The target was the 50S ribosomal protein L7ae from Nitrososphaerota.

Target sequence: MLKIEKALKEAVAGSKFKCGHKQALQSIKGSKLIVISRSADTTTRRELEQQALSAGVPIYQFDGNSTQLGKLCGKPFRVAVVALKTE

Starting nanobody, numbered sequentially along its chain: DVQLQESGGGSVQAGGSLTLSCTASGLSISNQPFGWYRQAPGKERELIATITNNGRAVYKDSVQGRFIITRDNTGDNTKSTVTLQMNRLKPEDTAVYYCNTWNYFRIRKTWGQGTRVTVSS

Backbone model:
């Protein structure tokens, strides 16, 4: 099992995550990691990258598409971005 | 556990170049993102460059175009070398430089000793 998939499952089980571009941006300061799917659009990616860097939060490039990331988050819809929370 | 070692610091005149290296080892280290941070005297540590698990780099505006972060993964996903090529150095770049990575399962940060960079006019 990939470490990122395990981390996503643990965050979901503990409700320590936010899904979606806007929710991820709003919660960056409380995040330990921003996970971005390969299907995130260029504008969304650039905005998240700059804000995460400013907040000292690293980005993980998820190797799958937004459908796969949504499934890992327990969502019935595509998820391009997930913020994993520290608490 | 992750082990990190920074190296490559030194003194250089403004306009010069230095290459910093971070050797990292740990279980599945090749799948972790990395960042270079710096701490100037009297300032808080700041993140200046990141590189994702698959090599995508992002830079703070103050170093964009002058610094290049790269990574080379070796071994059975247990070792990475992360490099920061610093060009056209300015006195404002004087700081202790640290590399770090994110532990997916723990919130505890791990910092090395850092490597000192001094840029004189």
């Amino acid at each position: 099992m990939l470490k990122i998939e395990k981390a996503l499952k643990e965050a979901v089980a503990g409700s320590k995550f936010k899904c979606g571009h806007k929710q991820a941006l709003q919660s960056i300061k409380g995040s330990k990691l921003i996970v971005i799917s390969r299907s995130a659009d260029t504008t969304t990616r650039r905005e998240l990258e700059q804000q995460a860097l400013s907040a000292g939060v690293p980005i993980y490039q998820f190797d799958g598409n937004s459908t796969q990331l949504g499934k890992l988050c327990g969502k019935p819809f595509r998820v391009a971005v997930v913020a994993l929370k520290t608490e | 556990d992750v082990q990190l070692q920074e190296s490559g610091g030194g003194s250089v005149q403004a306009g010069g170049s230095l290459t910093l290296s971070c050797t990292a080892s740990g279980l599945s280290i090749s799948n972790q993102p990395f960042g270079w941070y710096r701490q100037a005297p009297g300032k808080e540590r700041e993140l200046i460059a990141t590189i994702t698990n698959n090599g995508r780099a992002v830079y703070k505006d103050s170093v964009q175009g002058r610094f290049i972060i790269t990574r080379d993964n070796t071994g059975d996903n247990t070792k990475s070398t992360v490099t920061l090529q610093m060009n056209r150095l300015k006195p404002e770049d004087t700081a202790v430089y640290y590399c770090n990575t994110w532990n997916y399962f723990r919130i505890r940060k791990t910092w090395g000793q850092g490597t000192r960079v001094t840029v004189s006019s």

All structures and binding changes reported here were computed predictions, not experimental observations.

## Mutant 1: Arg56Gln + Trp102Asp

There was reason to expect that Arg56Gln + Trp102Asp made binding much weaker. In the starting nanobody, Arg56 of CDR2 formed a salt bridge with the target's Glu49 while lying near its like-charged Arg45. Trp102 of CDR3 rested on target Lys32, Leu33 and Pro58 and hydrogen-bonded to the Lys32 backbone. The mutant could not be placed reliably, and losing either the charge pair or the aromatic surface might have been responsible.

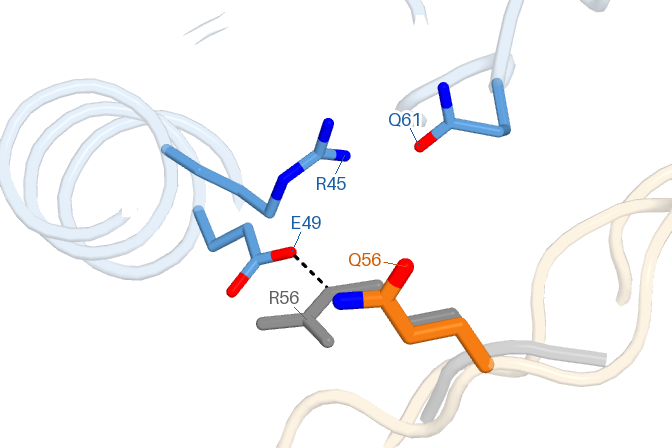
Arg56Gln beside target Arg45, Glu49 and Gln61, with the old side chain gray, the new one orange and target residues blue. Dashes in these pictures mark polar contacts in a single prediction; only those that persist from model to model count as bonds in the text.

## Mutant 2: Asn31Leu + Arg56Lys

With Asn31Leu + Arg56Lys, the modelled complex seemed more loosely bound. Asn31 in CDR1 had only grazed the target's Tyr60. Lysine kept the positive charge at binder position 56, yet no dependable arrangement emerged, so the contacts could not explain the loss.

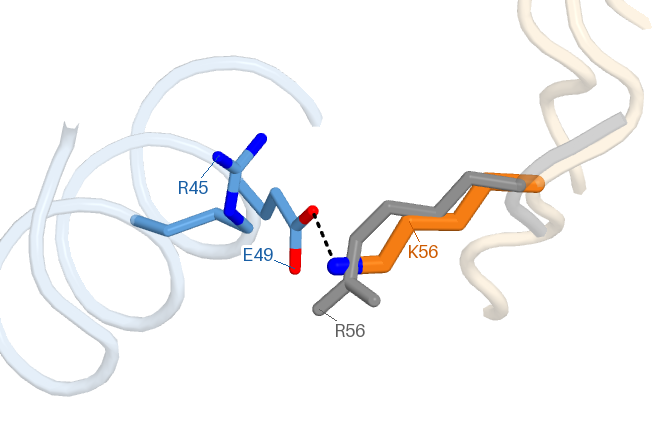
Arg56Lys with target Arg45 and Glu49.

## Mutant 3: Arg56Phe + Tyr59Ser

Predicted affinity for Arg56Phe + Tyr59Ser was lower than for the running best, still the starting design. Phenylalanine offered no polar partner for the target's Glu49, and serine removed a CDR2 ring that had lightly brushed target Gln50 and Leu53. The binding geometry was again uncertain, leaving the cause open.

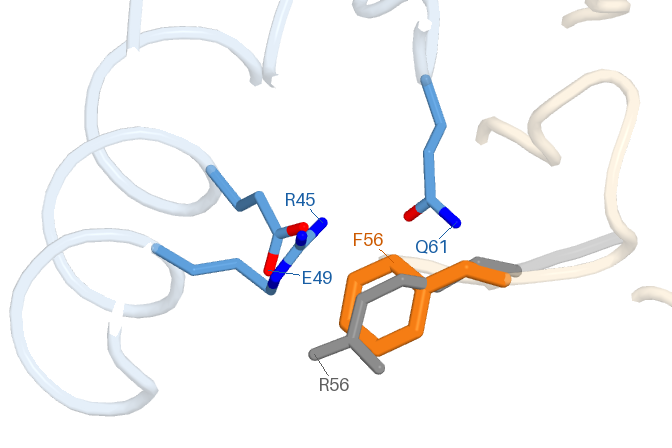
Arg56Phe with target Arg45, Glu49 and Gln61.

## Mutant 4: Asn54Asp + Tyr59Met

The Asn54Asp + Tyr59Met mutant was expected to bind about as well as the running best. Asp54 in CDR2 stayed against the target's Gln61 and added a salt bridge to its Arg38. Met59 remained as peripheral as the tyrosine, while the binder's Lys60 left target Leu53. The new charge pair brought no net benefit in this combination, which was not kept.

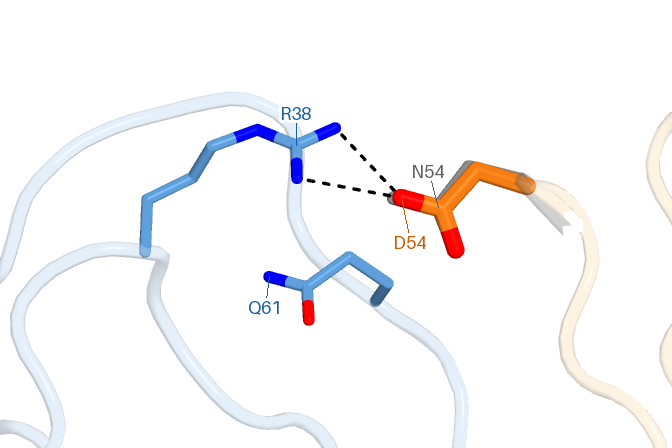
Asn54Asp with target Arg38 and Gln61.

## Mutant 5: Arg56Tyr + Phe105Met

There was reason to expect that Arg56Tyr + Phe105Met strengthened binding, and this mutant became the running best. Tyr56 hydrogen-bonded to the target's Arg45 and Glu49 and lay against its Ile59 and Gln61. A neutral hydroxyl can both donate and accept hydrogen bonds, which plausibly suited these opposite charges better than arginine had.

In CDR3, Phe105 had covered target Lys3, Lys6, Ala7 and Glu10, whereas Met105 found no stable contact. The nanobody also shifted, bringing its Thr52 and Asn54 onto target Tyr60 in place of its Asn53. The gain could not be assigned to either mutation alone.

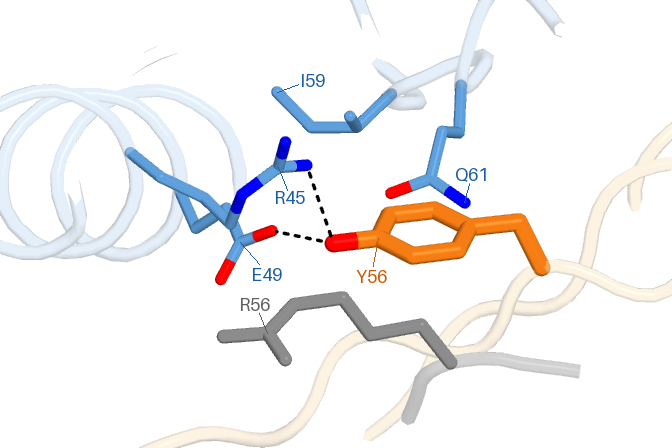
Arg56Tyr with target Arg45, Glu49, Ile59 and Gln61.

## Mutant 6: Asn31Asp + Tyr56Glu

With Asn31Asp + Tyr56Glu, the predicted complex seemed far more loosely bound. Asp31 gained a hydrogen bond to the target's Tyr60, but Glu56 gave up the tyrosine's interactions and put a negative charge near target Glu49. The nanobody moved, and its Thr52 and Asn54 came off target Tyr60. Charge repulsion was a likely contributor.

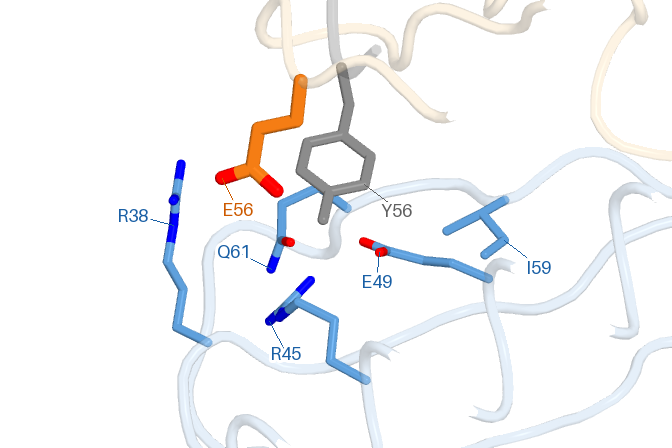
Tyr56Glu with target Arg38, Arg45, Glu49, Ile59 and Gln61.

## Mutant 7: Thr52Ile + Tyr104Ser

Computed affinity fell below that of the running best with Thr52Ile + Tyr104Ser. In CDR2, Thr52 had lain on the target's Tyr60, whereas Ile52 met the flanking Ile59 and Gln61. In CDR3, the small Ser104 lost the tyrosine's contact with target Leu33. The binder was repositioned, and its Tyr56 no longer hydrogen-bonded to target Arg45. Either mutation could have caused the decline.

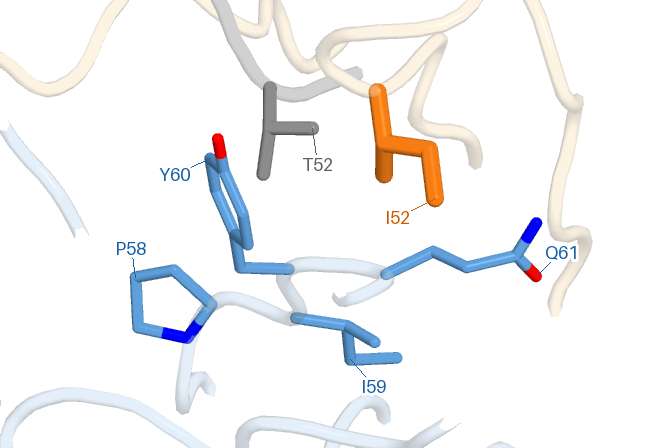
Thr52Ile with target Pro58, Ile59, Tyr60 and Gln61.

## Mutant 8: Pro33Ile

The Pro33Ile mutant was predicted to bind much more tightly than the running best, and replaced it. Pro33 in CDR1 had scarcely reached the target's Pro58, but isoleucine packed against it, and the binder's Lys60 returned to target Leu53. As the only mutation, it accounted for the gain, probably because its branched hydrocarbon side chain filled space over a nonpolar surface.

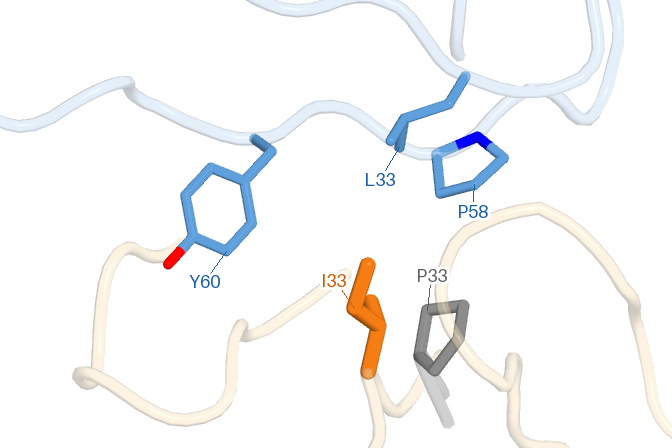
Pro33Ile with target Leu33, Pro58 and Tyr60.

## Mutant 9: Asn54Leu + Trp102Thr

There was reason to expect weaker binding from Asn54Leu + Trp102Thr. In the running best, Asn54 hydrogen-bonded to the target's Asp63; leucine could not, and merely skimmed target Tyr60. Thr102 still met target Pro58, as tryptophan had, but with a much smaller side chain. Both the lost polar bond and the reduced bulk may have mattered.

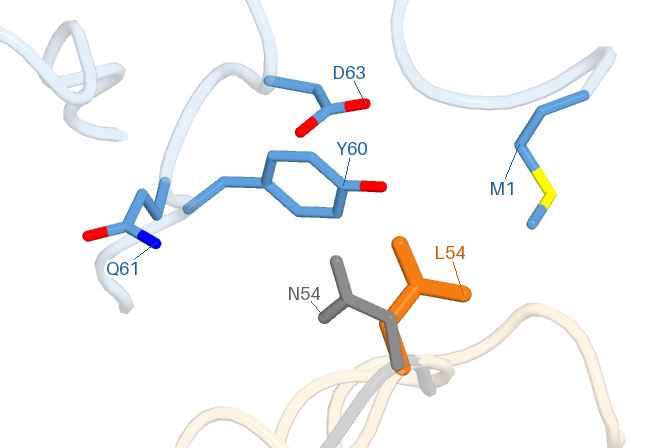
Asn54Leu with target Met1, Tyr60, Gln61 and Asp63.

## Mutant 10: Asn103Asp + Tyr104Ile

With Asn103Asp + Tyr104Ile, the modelled complex seemed about as tightly bound, and the running best was retained. In CDR3, Asn103 had made no lasting contact, and aspartate only approached the target's Lys3. Ile104 took over the tyrosine's packing against target Lys3, Ile4 and Tyr60, suggesting that nonpolar bulk could serve here without an aromatic ring.

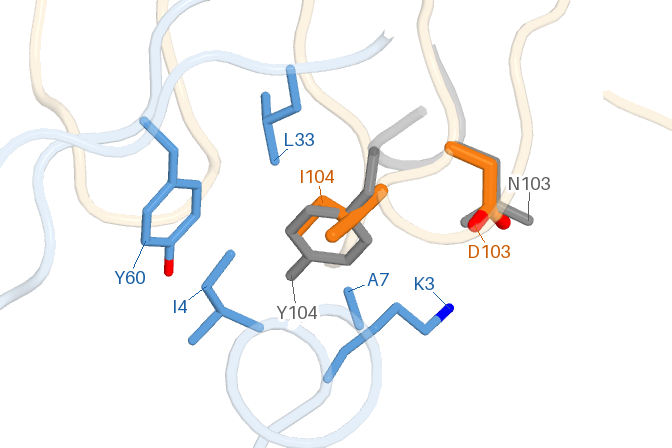
Tyr104Ile and Asn103Asp with target Lys3, Ile4, Ala7, Leu33 and Tyr60.

## Mutant 11: Thr52Asp + Trp102Phe

Predicted affinity was higher for Thr52Asp + Trp102Phe, which became the running best. Asp52 stayed on the target's Tyr60 and added a hydrogen bond to the backbone of its Gln61. Where Trp102 had by now been confined to target Pro58, Phe102 also covered Lys32 and Leu33, perhaps because the smaller ring fitted more closely.

Elsewhere, binder Ile33 reached target Tyr60, binder Tyr56 settled against target Glu49, and the framework's Tyr37 hydrogen-bonded to the backbone of target Gly56. The share due to each mutation was unresolved.

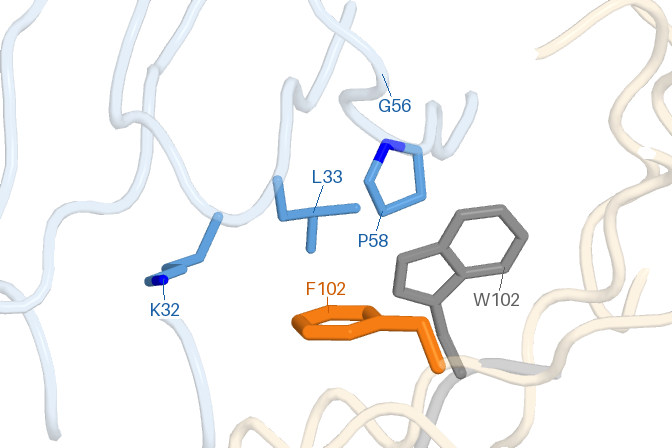
Trp102Phe with target Lys32, Leu33, Gly56 and Pro58.

## Mutant 12: Asp52Asn

The Asp52Asn mutant was expected to bind less tightly than the running best. Asparagine remained against the target's Tyr60 but lost the bond to its Gln61 backbone. Binder Ile33 and Asn54 also disengaged from target Tyr60, and binder Tyr37 from target Gly56. This single, nearly shape-preserving mutation suggested that the carboxylate, a stronger hydrogen-bond acceptor than the amide, helped hold the surrounding interface in place.

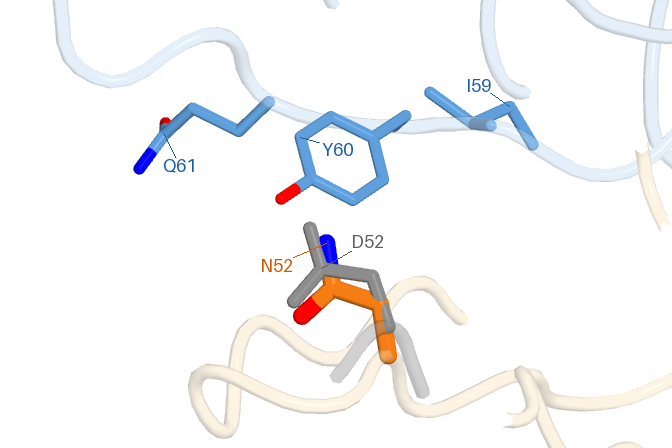
Asp52Asn with target Ile59, Tyr60 and Gln61.

## Mutant 13: Thr50Arg + Phe102Arg

There was reason to expect that Thr50Arg + Phe102Arg greatly weakened binding. Thr50 in CDR2 had sat at the edge of the target's Leu53 and Ile59, and Phe102 on its Lys32, Leu33 and Pro58. No reliable complex was obtained. Long, charged side chains were probably ill suited to these largely nonpolar surfaces, particularly beside the positive target Lys32.

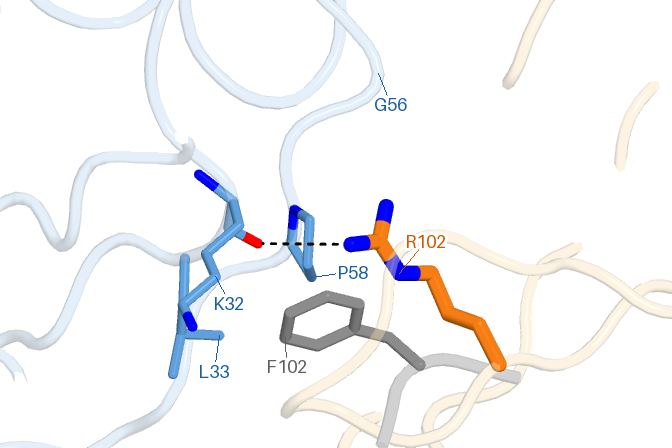
Phe102Arg with target Lys32, Leu33, Gly56 and Pro58.

## Mutant 14: Asn53Asp

With Asn53Asp, the computed complex seemed about as tightly bound as before. Asn53 in CDR2 had hardly met the target's Tyr60, whereas aspartate packed against it and formed a hydrogen bond. The cost of removing water from a carboxylate may have offset this, and the mutation was not kept.

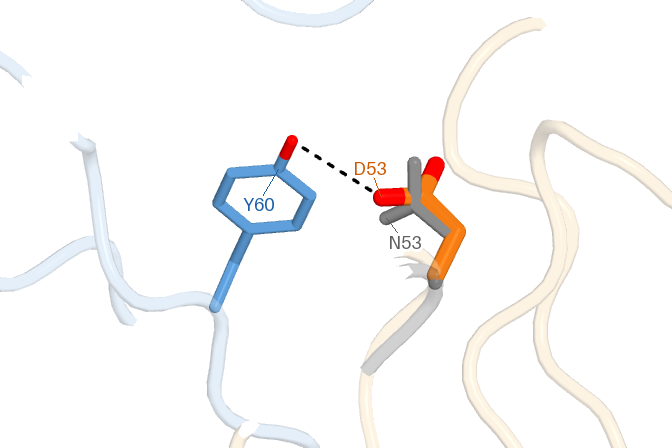
Asn53Asp with target Tyr60.

## Mutant 15: Tyr56His + Met105Leu

Predicted affinity for Tyr56His + Met105Leu was similar to that of the running best, which stood. His56 preserved the hydrogen bond to the target's Glu49, though not the packing on it, and added a bond to its Gln61. Met105 now lay on target Lys3, Lys6 and Ala7, and leucine did likewise. Both replacements appeared to fill much the same roles as their predecessors.

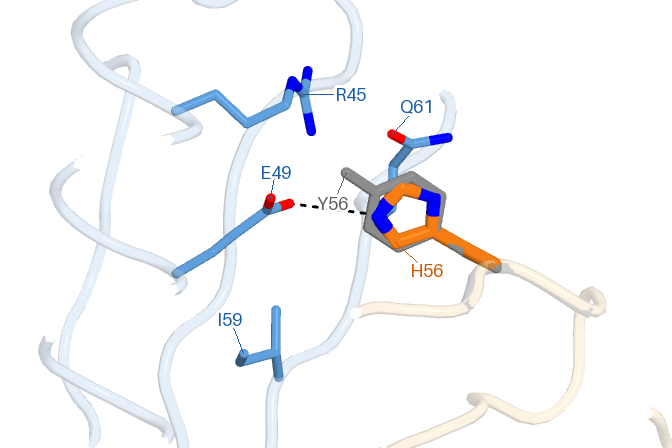
Tyr56His with target Arg45, Glu49, Ile59 and Gln61.

## Mutant 16: Ala57Pro + Ile107Leu

The Ala57Pro + Ile107Leu mutant was expected to bind as well as the running best, and was not adopted. Neither alanine nor proline at CDR2 position 57 engaged the target consistently. In CDR3, Ile107 had packed against the target's Lys32, while leucine lay loosely by its Lys32 and Thr86. Both positions seemed peripheral.

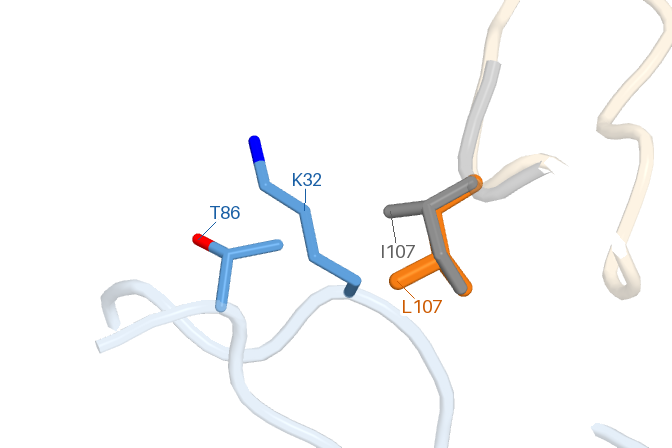
Ile107Leu with target Lys32 and Thr86.

## What the predictions favored

The best design overall was mutant 11, carrying Pro33Ile + Thr52Asp + Arg56Tyr + Trp102Phe + Phe105Met. It had a confidently modelled interface and was predicted to bind far more tightly than the starting nanobody.

Final sequence: DVQLQESGGGSVQAGGSLTLSCTASGLSISNQIFGWYRQAPGKERELIATIDNNGYAVYKDSVQGRFIITRDNTGDNTKSTVTLQMNRLKPEDTAVYYCNTFNYMRIRKTWGQGTRVTVSS

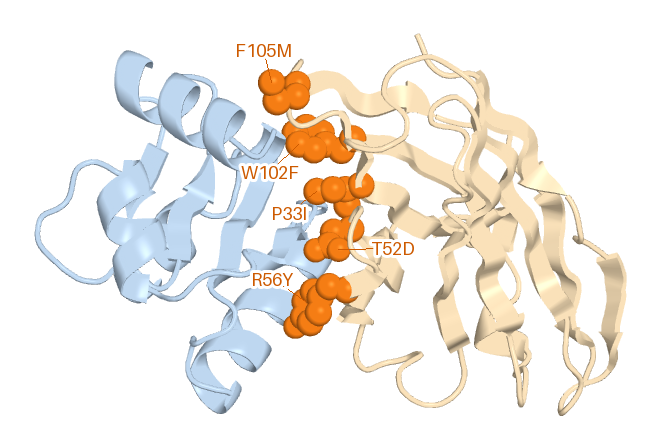
The final complex, with the target pale blue, the binder pale orange and side chains differing from the start as orange spheres.

The predictions favored nonpolar coverage of the target's Pro58 and its neighbors, by isoleucine at binder position 33 and an aromatic ring, here phenylalanine, at 102. Along the adjoining target strand, they preferred aspartate to asparagine at binder position 52, where it bonded to the Gln61 backbone. Binder position 56 suited a polar ring, tyrosine or histidine, able to hydrogen-bond to target Glu49.

Against the target's N-terminal helix, tyrosine or isoleucine served at binder position 104, and methionine or leucine at 105. The unchanged binder residues Leu47, Val58 and Lys60 covered target Leu53.

The predictions argued against a negative charge at binder position 56, charged or small residues at 102, serine at 104 and arginine at 50, although each was tested only alongside another mutation. Extra polar contacts from aspartate at binder position 53 or 54 brought no predicted advantage.